# Reviewing a nanobody against a hemerythrin-like domain-containing protein

The nanobody covers a largely hydrophobic patch on a hemerythrin-like domain-containing protein from Alphaproteobacteria, formed by two helical stretches and the loop between them. All structures and effects described here come from computation and interface scoring, with nothing measured experimentally.

Target sequence: MRISNTNSLRPTQGPGDARGKGPAMKDLPETDVPQETGALIDHILTRYHEMHREDLASLVLLADRVERVHADDPEAPTGLAAAIRTLAGEMEDHMMKEEMILFPAMRAGGGPGIEHPIAVMRADHDDHAENIALIRRLTCDLTPPEHACGSWRSLYGGLTTLFDDLGAHIALENNVLFPRFEQA

Starting nanobody: QVQLVESGGGSVQAGGSLRLSCAASGSTSDIAVMGWFRQAPGKEREGVAALFIGFLGTYYADSVKGRFTVSLDNAKNTVYLQMNSLKPEDTALYYCAAETDSSFFLPTDSSYQYWGQGTQVTVSA

Backbone model:
């Protein structure tokens, strides 16, 4: 099983990367994010949608392994793999609607009534937050116990990176992309 | 109340084309989405394509993407499904459906409120 992809902490979120921003500003787009709508959509698709699919698939498998190996450990995150599967399924449905329907309409300039599917997408983003809260509860806010093995620590580190990425992804859609098509 | 009437079904050889029409009447200004569904013998009904009225967003199932195209004639309140490169597995009873609330579900959802009677499409090998 390829696990190395889920163990990486991407430098784009930390001090000293090319973007230079700290965690407190992750809800606002960085200045190196494309300004033109079509390029912004391309960025969201490659930086976030593609990465989320890869990360969630790997994290589910790693969570299954951690739960199986540590089944007798009272601090093991029982139910974590199922919670990640739920998030993955809901995110896949959400991203499919954007990729197949909403983003193509936005590239074509939008049109009357596009605010309605945008409102549904904003509601989906709120649902993701609920799933994230459950996962944080199951993992003691992504804090591995002191005796946790490397795989266990990699799992929580991968989830931390995923949730930071998802926060930035949602902020970019809610605060930058969607407002261009919602009439004031 | 909305009424939907499909037409344009028929028999064609594999590789051929057909154009289905769905004429809407009644309270048509309330329609937010027009969808196309199909049901092959012994199978469950599945979503094929949809058109979001207004911004003209479109959806296509993977099995038909690139071969089928939806379009709208606003003056006639008619949605078309252009079906090209037809395959025997496209054989089905095709339904038009309409949704008055923009719930933004993919066509496999049962939220559509109005349905046509269906038109048969048969594709011979």

Numbering runs sequentially along each chain rather than by an antibody scheme, and every change is to the binder. At the start, its CDR2 residues F52, F55 and Y59 cover a strip from target M100 to P117. In CDR3, S102 meets target H116, L106 meets target K97, and F104 reaches both helices.

## Round 1: T to L at position 100, D to E at 109, Y to F at 112

None of these CDR3 residues is in steady contact with the target. The variant scores above the starting design and becomes the current lead. The replacements make no steady contact either, so the interface does not explain the gain.

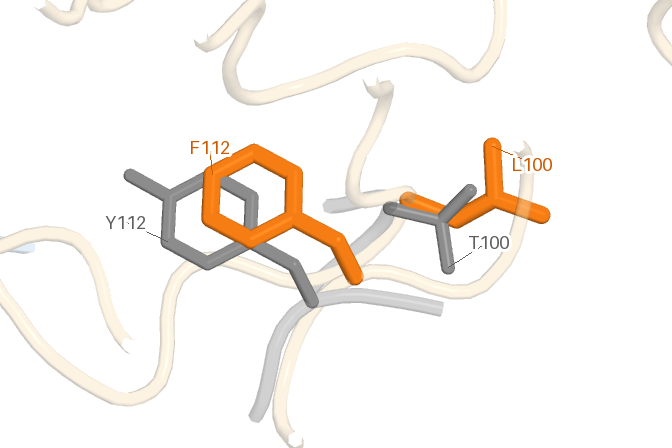
T to L at 100 and Y to F at 112, with old side chains gray, new ones orange, and no target residue (blue elsewhere) near enough to draw. Each close-up shows one of several predicted models, with close polar atoms joined by dashes; the text goes by what most predictions agree on, which may be fewer bonds.

## Round 2: F to Y at position 55

Binder F55 rests against target A105, G111, G113, I114 and P117, and its backbone hydrogen-bonds to that of P112. Tyrosine is far inferior by the score. No reliable pose emerges, perhaps because this nonpolar niche cannot accommodate a hydroxyl.

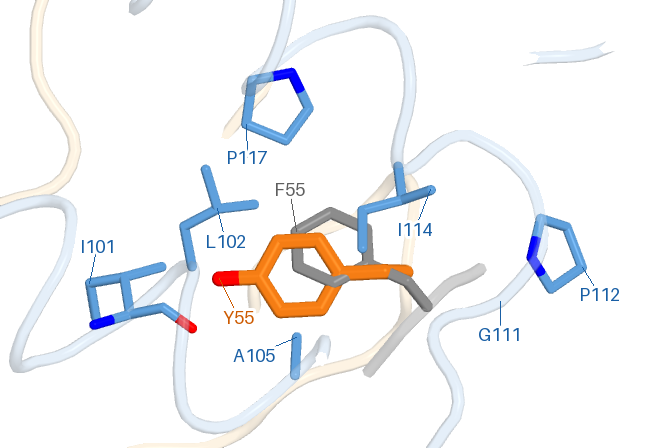
F to Y at 55, among target A105, P112, I114 and P117.

## Round 3: S to D at position 103

The CDR3 serine only grazes target V120. The change is predicted to destabilize the complex greatly, and the binder cannot be placed with confidence. A carboxylate beside a hydrophobic patch may lose water without finding a partner.

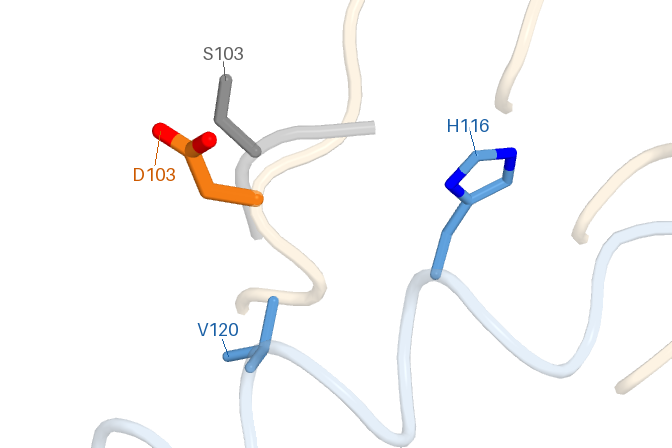
S to D at 103, near target H116 and V120.

## Round 4: Y to F at position 59, F to R at 105

Binder Y59 lies against target M100 and I101, while binder F105 brushes target K97. Together the changes score far below the current lead. There is no dependable pose, and this round alone cannot separate the lost hydroxyl from the added charge.

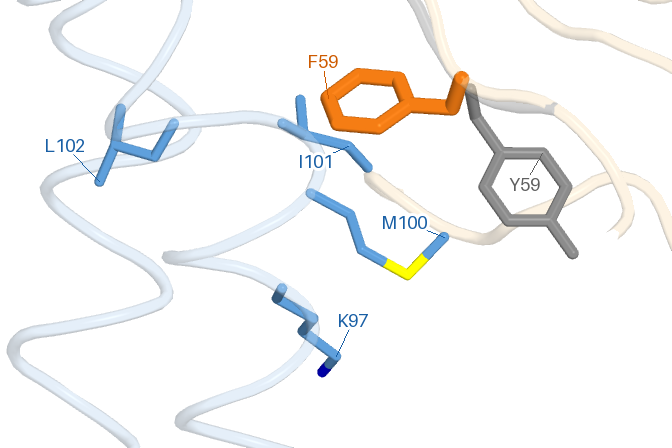
Y to F at 59, laid onto the earlier pose beside target M100 and I101.

## Round 5: T to Y at position 58, F to I at 105

Binder T58 lightly touches target M100 and I101, as F105 does target K97. The score is essentially unchanged, and the current lead stays. Both replacements remain peripheral, which may explain the tie, while binder F55 trades target G113 for I101.

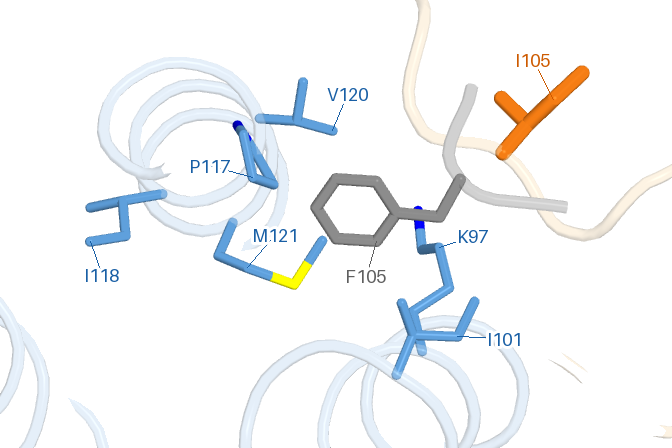
F to I at 105, with target K97, I101 and V120.

## Round 6: F to G at position 52, F to L at 55 and 105

Binder F52 leans on target I101, F55 sits against the target's loop, and F105 skims target K97. Replacing all three rings proves far inferior by the score. The pose is unresolved; lost CDR2 packing is a plausible cause, though no change is isolated.

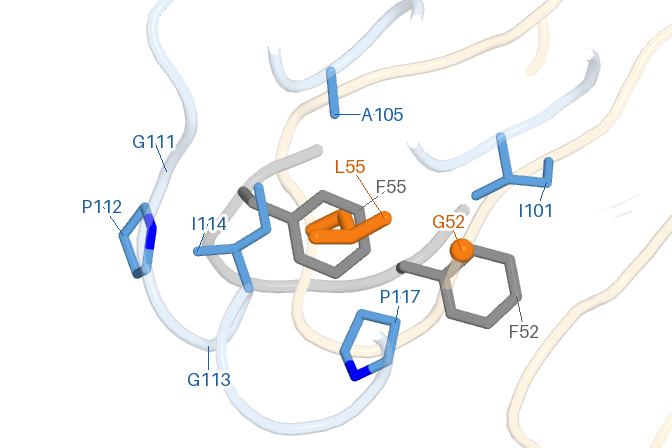
F to L at 55 and F to G at 52, with target I101, A105 and I114.

## Round 7: Y to F at position 59

This removes only the hydroxyl from the ring covering target M100 and I101. The variant scores far below the current lead and has no trustworthy pose. This change alone could therefore account for round 4. The hydroxyl seems to matter, although the modelled contacts show no hydrogen bond to explain why.

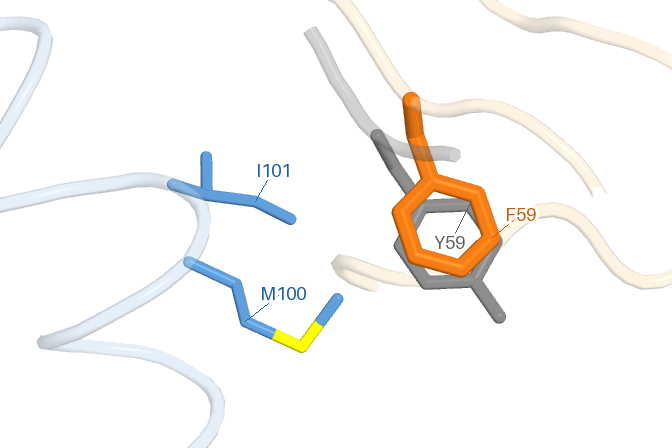
Y to F at 59, beside target M100 and I101.

## Round 8: F to V at position 52, G to Y at 54, F to M at 105

Binder F52 contacts target I101, while G54 and F105 just reach target P112 and K97, respectively. Strong destabilization of the complex is predicted, with no settled pose. Lost packing at 52 or crowding at 54 could be responsible.

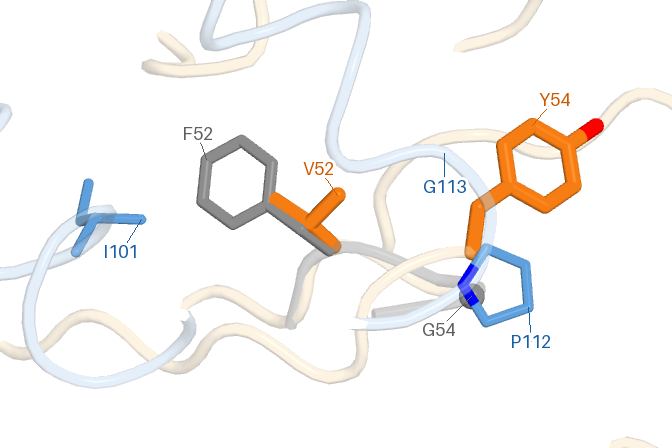
G to Y at 54 and F to V at 52, overlaid on the earlier pose near target I101, P112 and G113.

## Round 9: F to N at position 105

The large ring makes only glancing contact with target K97. Asparagine is superior by the score and joins the current lead. It lightly touches target K97 and I101, and binder L106 gains target M96. Binder F55 gains target I101 but loses G111 and the hydrogen bond to P112. A polar residue probably suits this edge better than a hydrophobic one with little to cover.

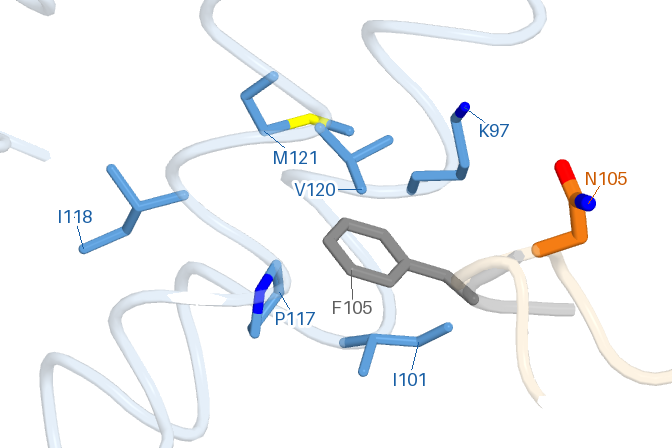
F to N at 105, with target K97, I101 and V120.

## Round 10: F to M at position 55, Y to F at 59

Binder F55 now contacts target I101, A105, G113, I114 and P117, and Y59 still covers target M100 and I101. The pair scores far below the current lead and yields no credible pose. Since phenylalanine at 59 is costly alone, methionine's own effect is unknown.

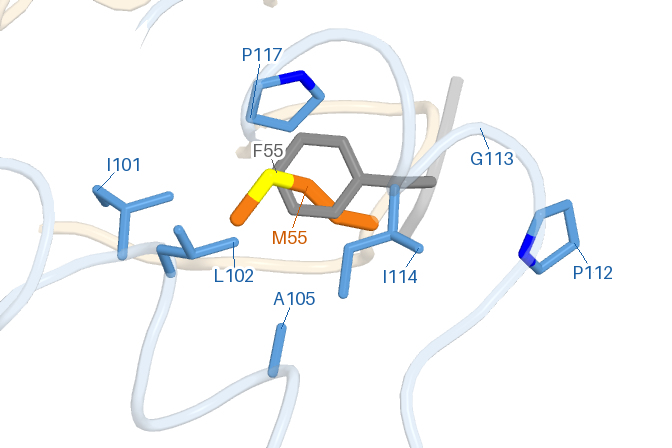
F to M at 55, among target I101, A105, I114 and P117.

## Round 11: N to R at position 105, S to N at 111

Binder N105 grazes target K97 and I101; binder S111 has no steady target contact. The changes are predicted to stabilize the complex, and both are carried forward. The arginine merely brushes target K97 and the new asparagine makes no lasting contact, leaving the gain unexplained. Arginine is evidently acceptable here, which again points to position 59 in round 4.

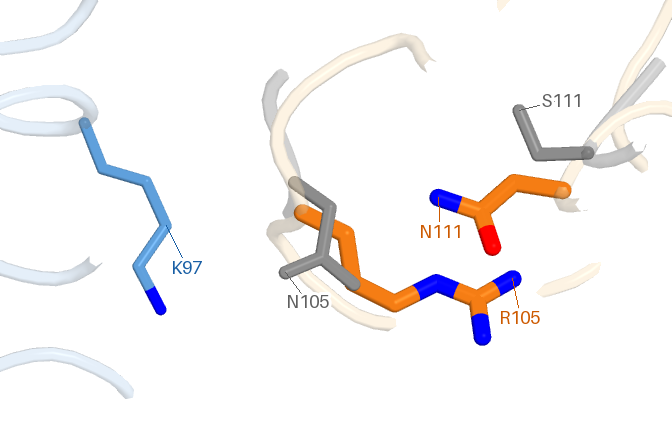
N to R at 105 and S to N at 111, with target K97.

## Round 12: F to I at position 52

The CDR2 ring rests on target I101. By the score, isoleucine is far inferior. It still contacts I101, suggesting that hydrophobicity is not enough: a branched side chain may not reproduce the ring's broad, flat fit.

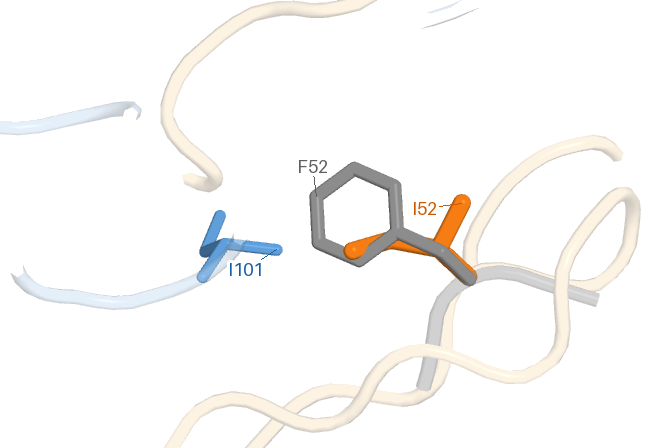
F to I at 52, against target I101.

## Round 13: G to P at position 54, T to D at 58

Binder G54 skims target P112 and G113, and T58 skims target M100 and I101. This variant scores below the current lead. Those light contacts persist, and binder F55 even regains target G111 and the P112 hydrogen bond. The cost may lie in proline's restricted backbone or in placing a charge near nonpolar residues.

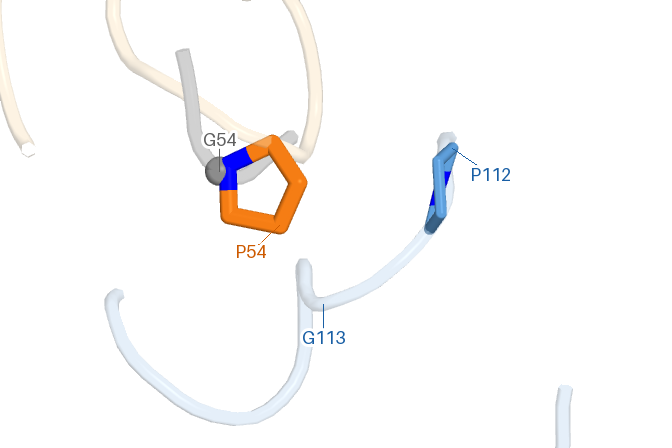
G to P at 54, beside target P112 and G113.

## Round 14: F to Y at position 52, L to Q at 106

Binder F52 meets target I101, and L106 lies against target M96 and K97. The combination is predicted to destabilize the complex severely. Tyrosine keeps the I101 contact, but glutamine only grazes target M96, M100 and I101. Binder F104 gains target H116 while losing K97, I101 and M121. Binder R105 forms a salt bridge with target D93 but approaches the like-charged K97. The bridge apparently cannot repay the lost hydrophobic packing.

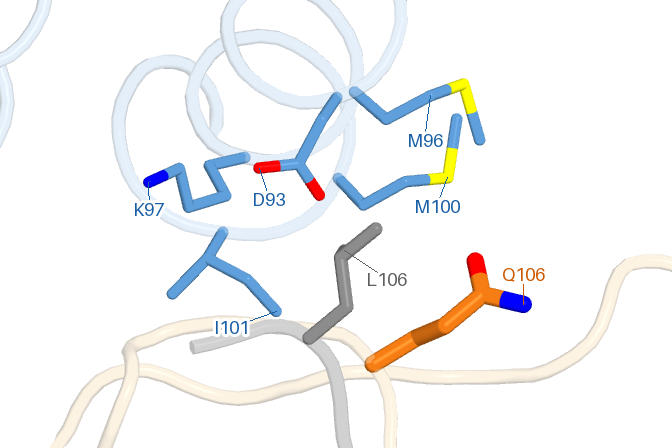
L to Q at 106, with target D93, M96, K97 and M100.

## Round 15: F to V at position 52, G to Y at 54, F to V at 104

Binder F104 nestles among target K97, I101, L102, P117, V120 and M121. F52 touches target I101, and G54 borders the target's loop. The result scores far below the current lead, with no reliable placement. Valine probably cannot span the helices, but the same CDR2 changes appear in round 8, so position 104 cannot be singled out.

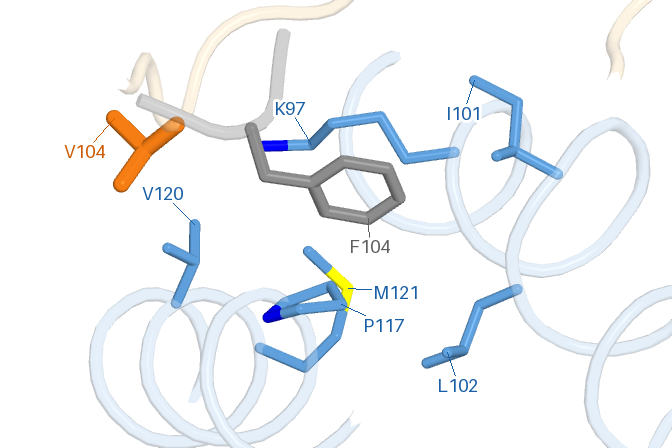
F to V at 104, laid onto the earlier pose among target I101, L102, V120 and M121.

## Round 16: F to N at position 52

An amide replaces the ring lying on target I101. A large loss of complex stability is predicted. Asparagine hardly reaches I101, consistent with this position needing a broad nonpolar face.

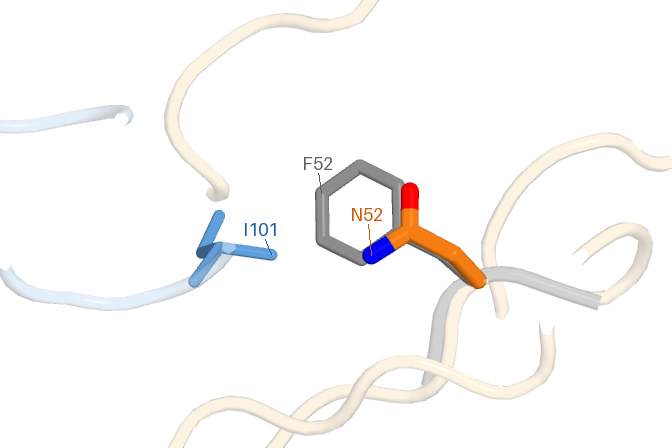
F to N at 52, near target I101.

## Round 17: F to L at position 55, Y to H at 59, L to P at 106

Binder F55 occupies the niche around target I114, Y59 covers target M100 and I101, and L106 meets target M96 and K97. The variant is far inferior by the score, and its pose is uncertain. Altering three packing residues together probably removes too much support.

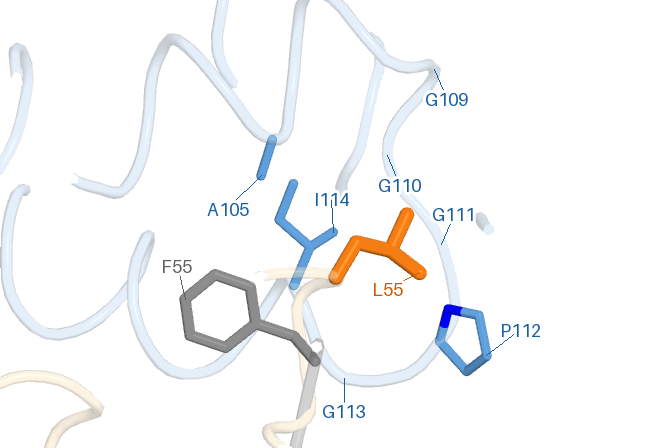
F to L at 55, with target A105, P112, G113 and I114.

## Round 18: Y to L at position 59, L to I at 106

Both residues lie along one target helix, the tyrosine on M100 and I101 and the leucine on M96 and K97. Their replacements score far below the current lead. Binder L59 keeps the same partners, while I106 leaves target M96 and adds M100 and I101. Binder F55 recovers the hydrogen bond to target P112 but loses G113. Losing tyrosine is a likely cause given round 7, though the shift at 106 may contribute.

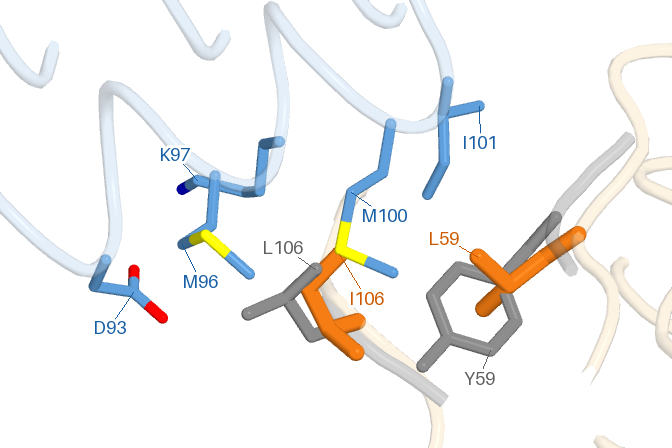
L to I at 106 and Y to L at 59, along target M96, K97, M100 and I101.

## The final design and what the target wants

The best design is the lead from round 11, which scores far above the start and has a confidently predicted interface. It carries T to L at position 100, F to R at 105, D to E at 109, S to N at 111 and Y to F at 112.

Final nanobody: QVQLVESGGGSVQAGGSLRLSCAASGSTSDIAVMGWFRQAPGKEREGVAALFIGFLGTYYADSVKGRFTVSLDNAKNTVYLQMNSLKPEDTALYYCAAELDSSFRLPTESNFQYWGQGTQVTVSA

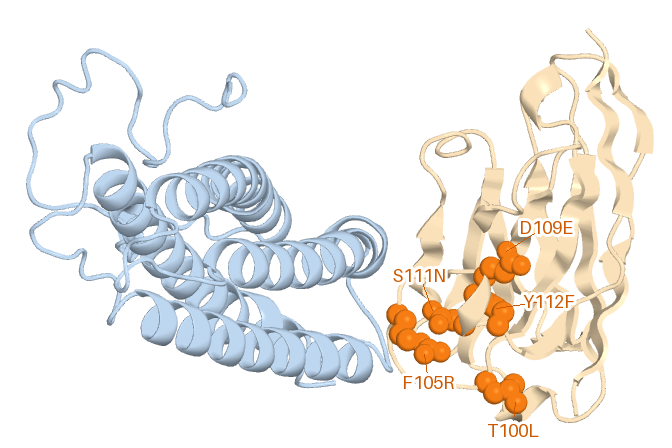
The final complex, with the target pale blue, the binder pale orange and side chains that differ from the start as orange spheres.

The predictions favor an aromatic binder face around target I101: phenylalanine at 52, phenylalanine at 55 against the target's loop, and tyrosine, hydroxyl included, at 59. Single changes support each preference. Binder F104 between the helices and L106 on target M96 and K97 complete the modelled hydrophobic core, although they are tested only in combination. Binder S102 adds a backbone hydrogen bond to target H116.

The predicted gains come from CDR3 positions with little or no target contact, most clearly 105, where a polar side chain is favored. The predictions argue against shrinking the core rings, adding a hydroxyl at 55, placing aspartate at 103, or pairing proline at 54 with aspartate at 58.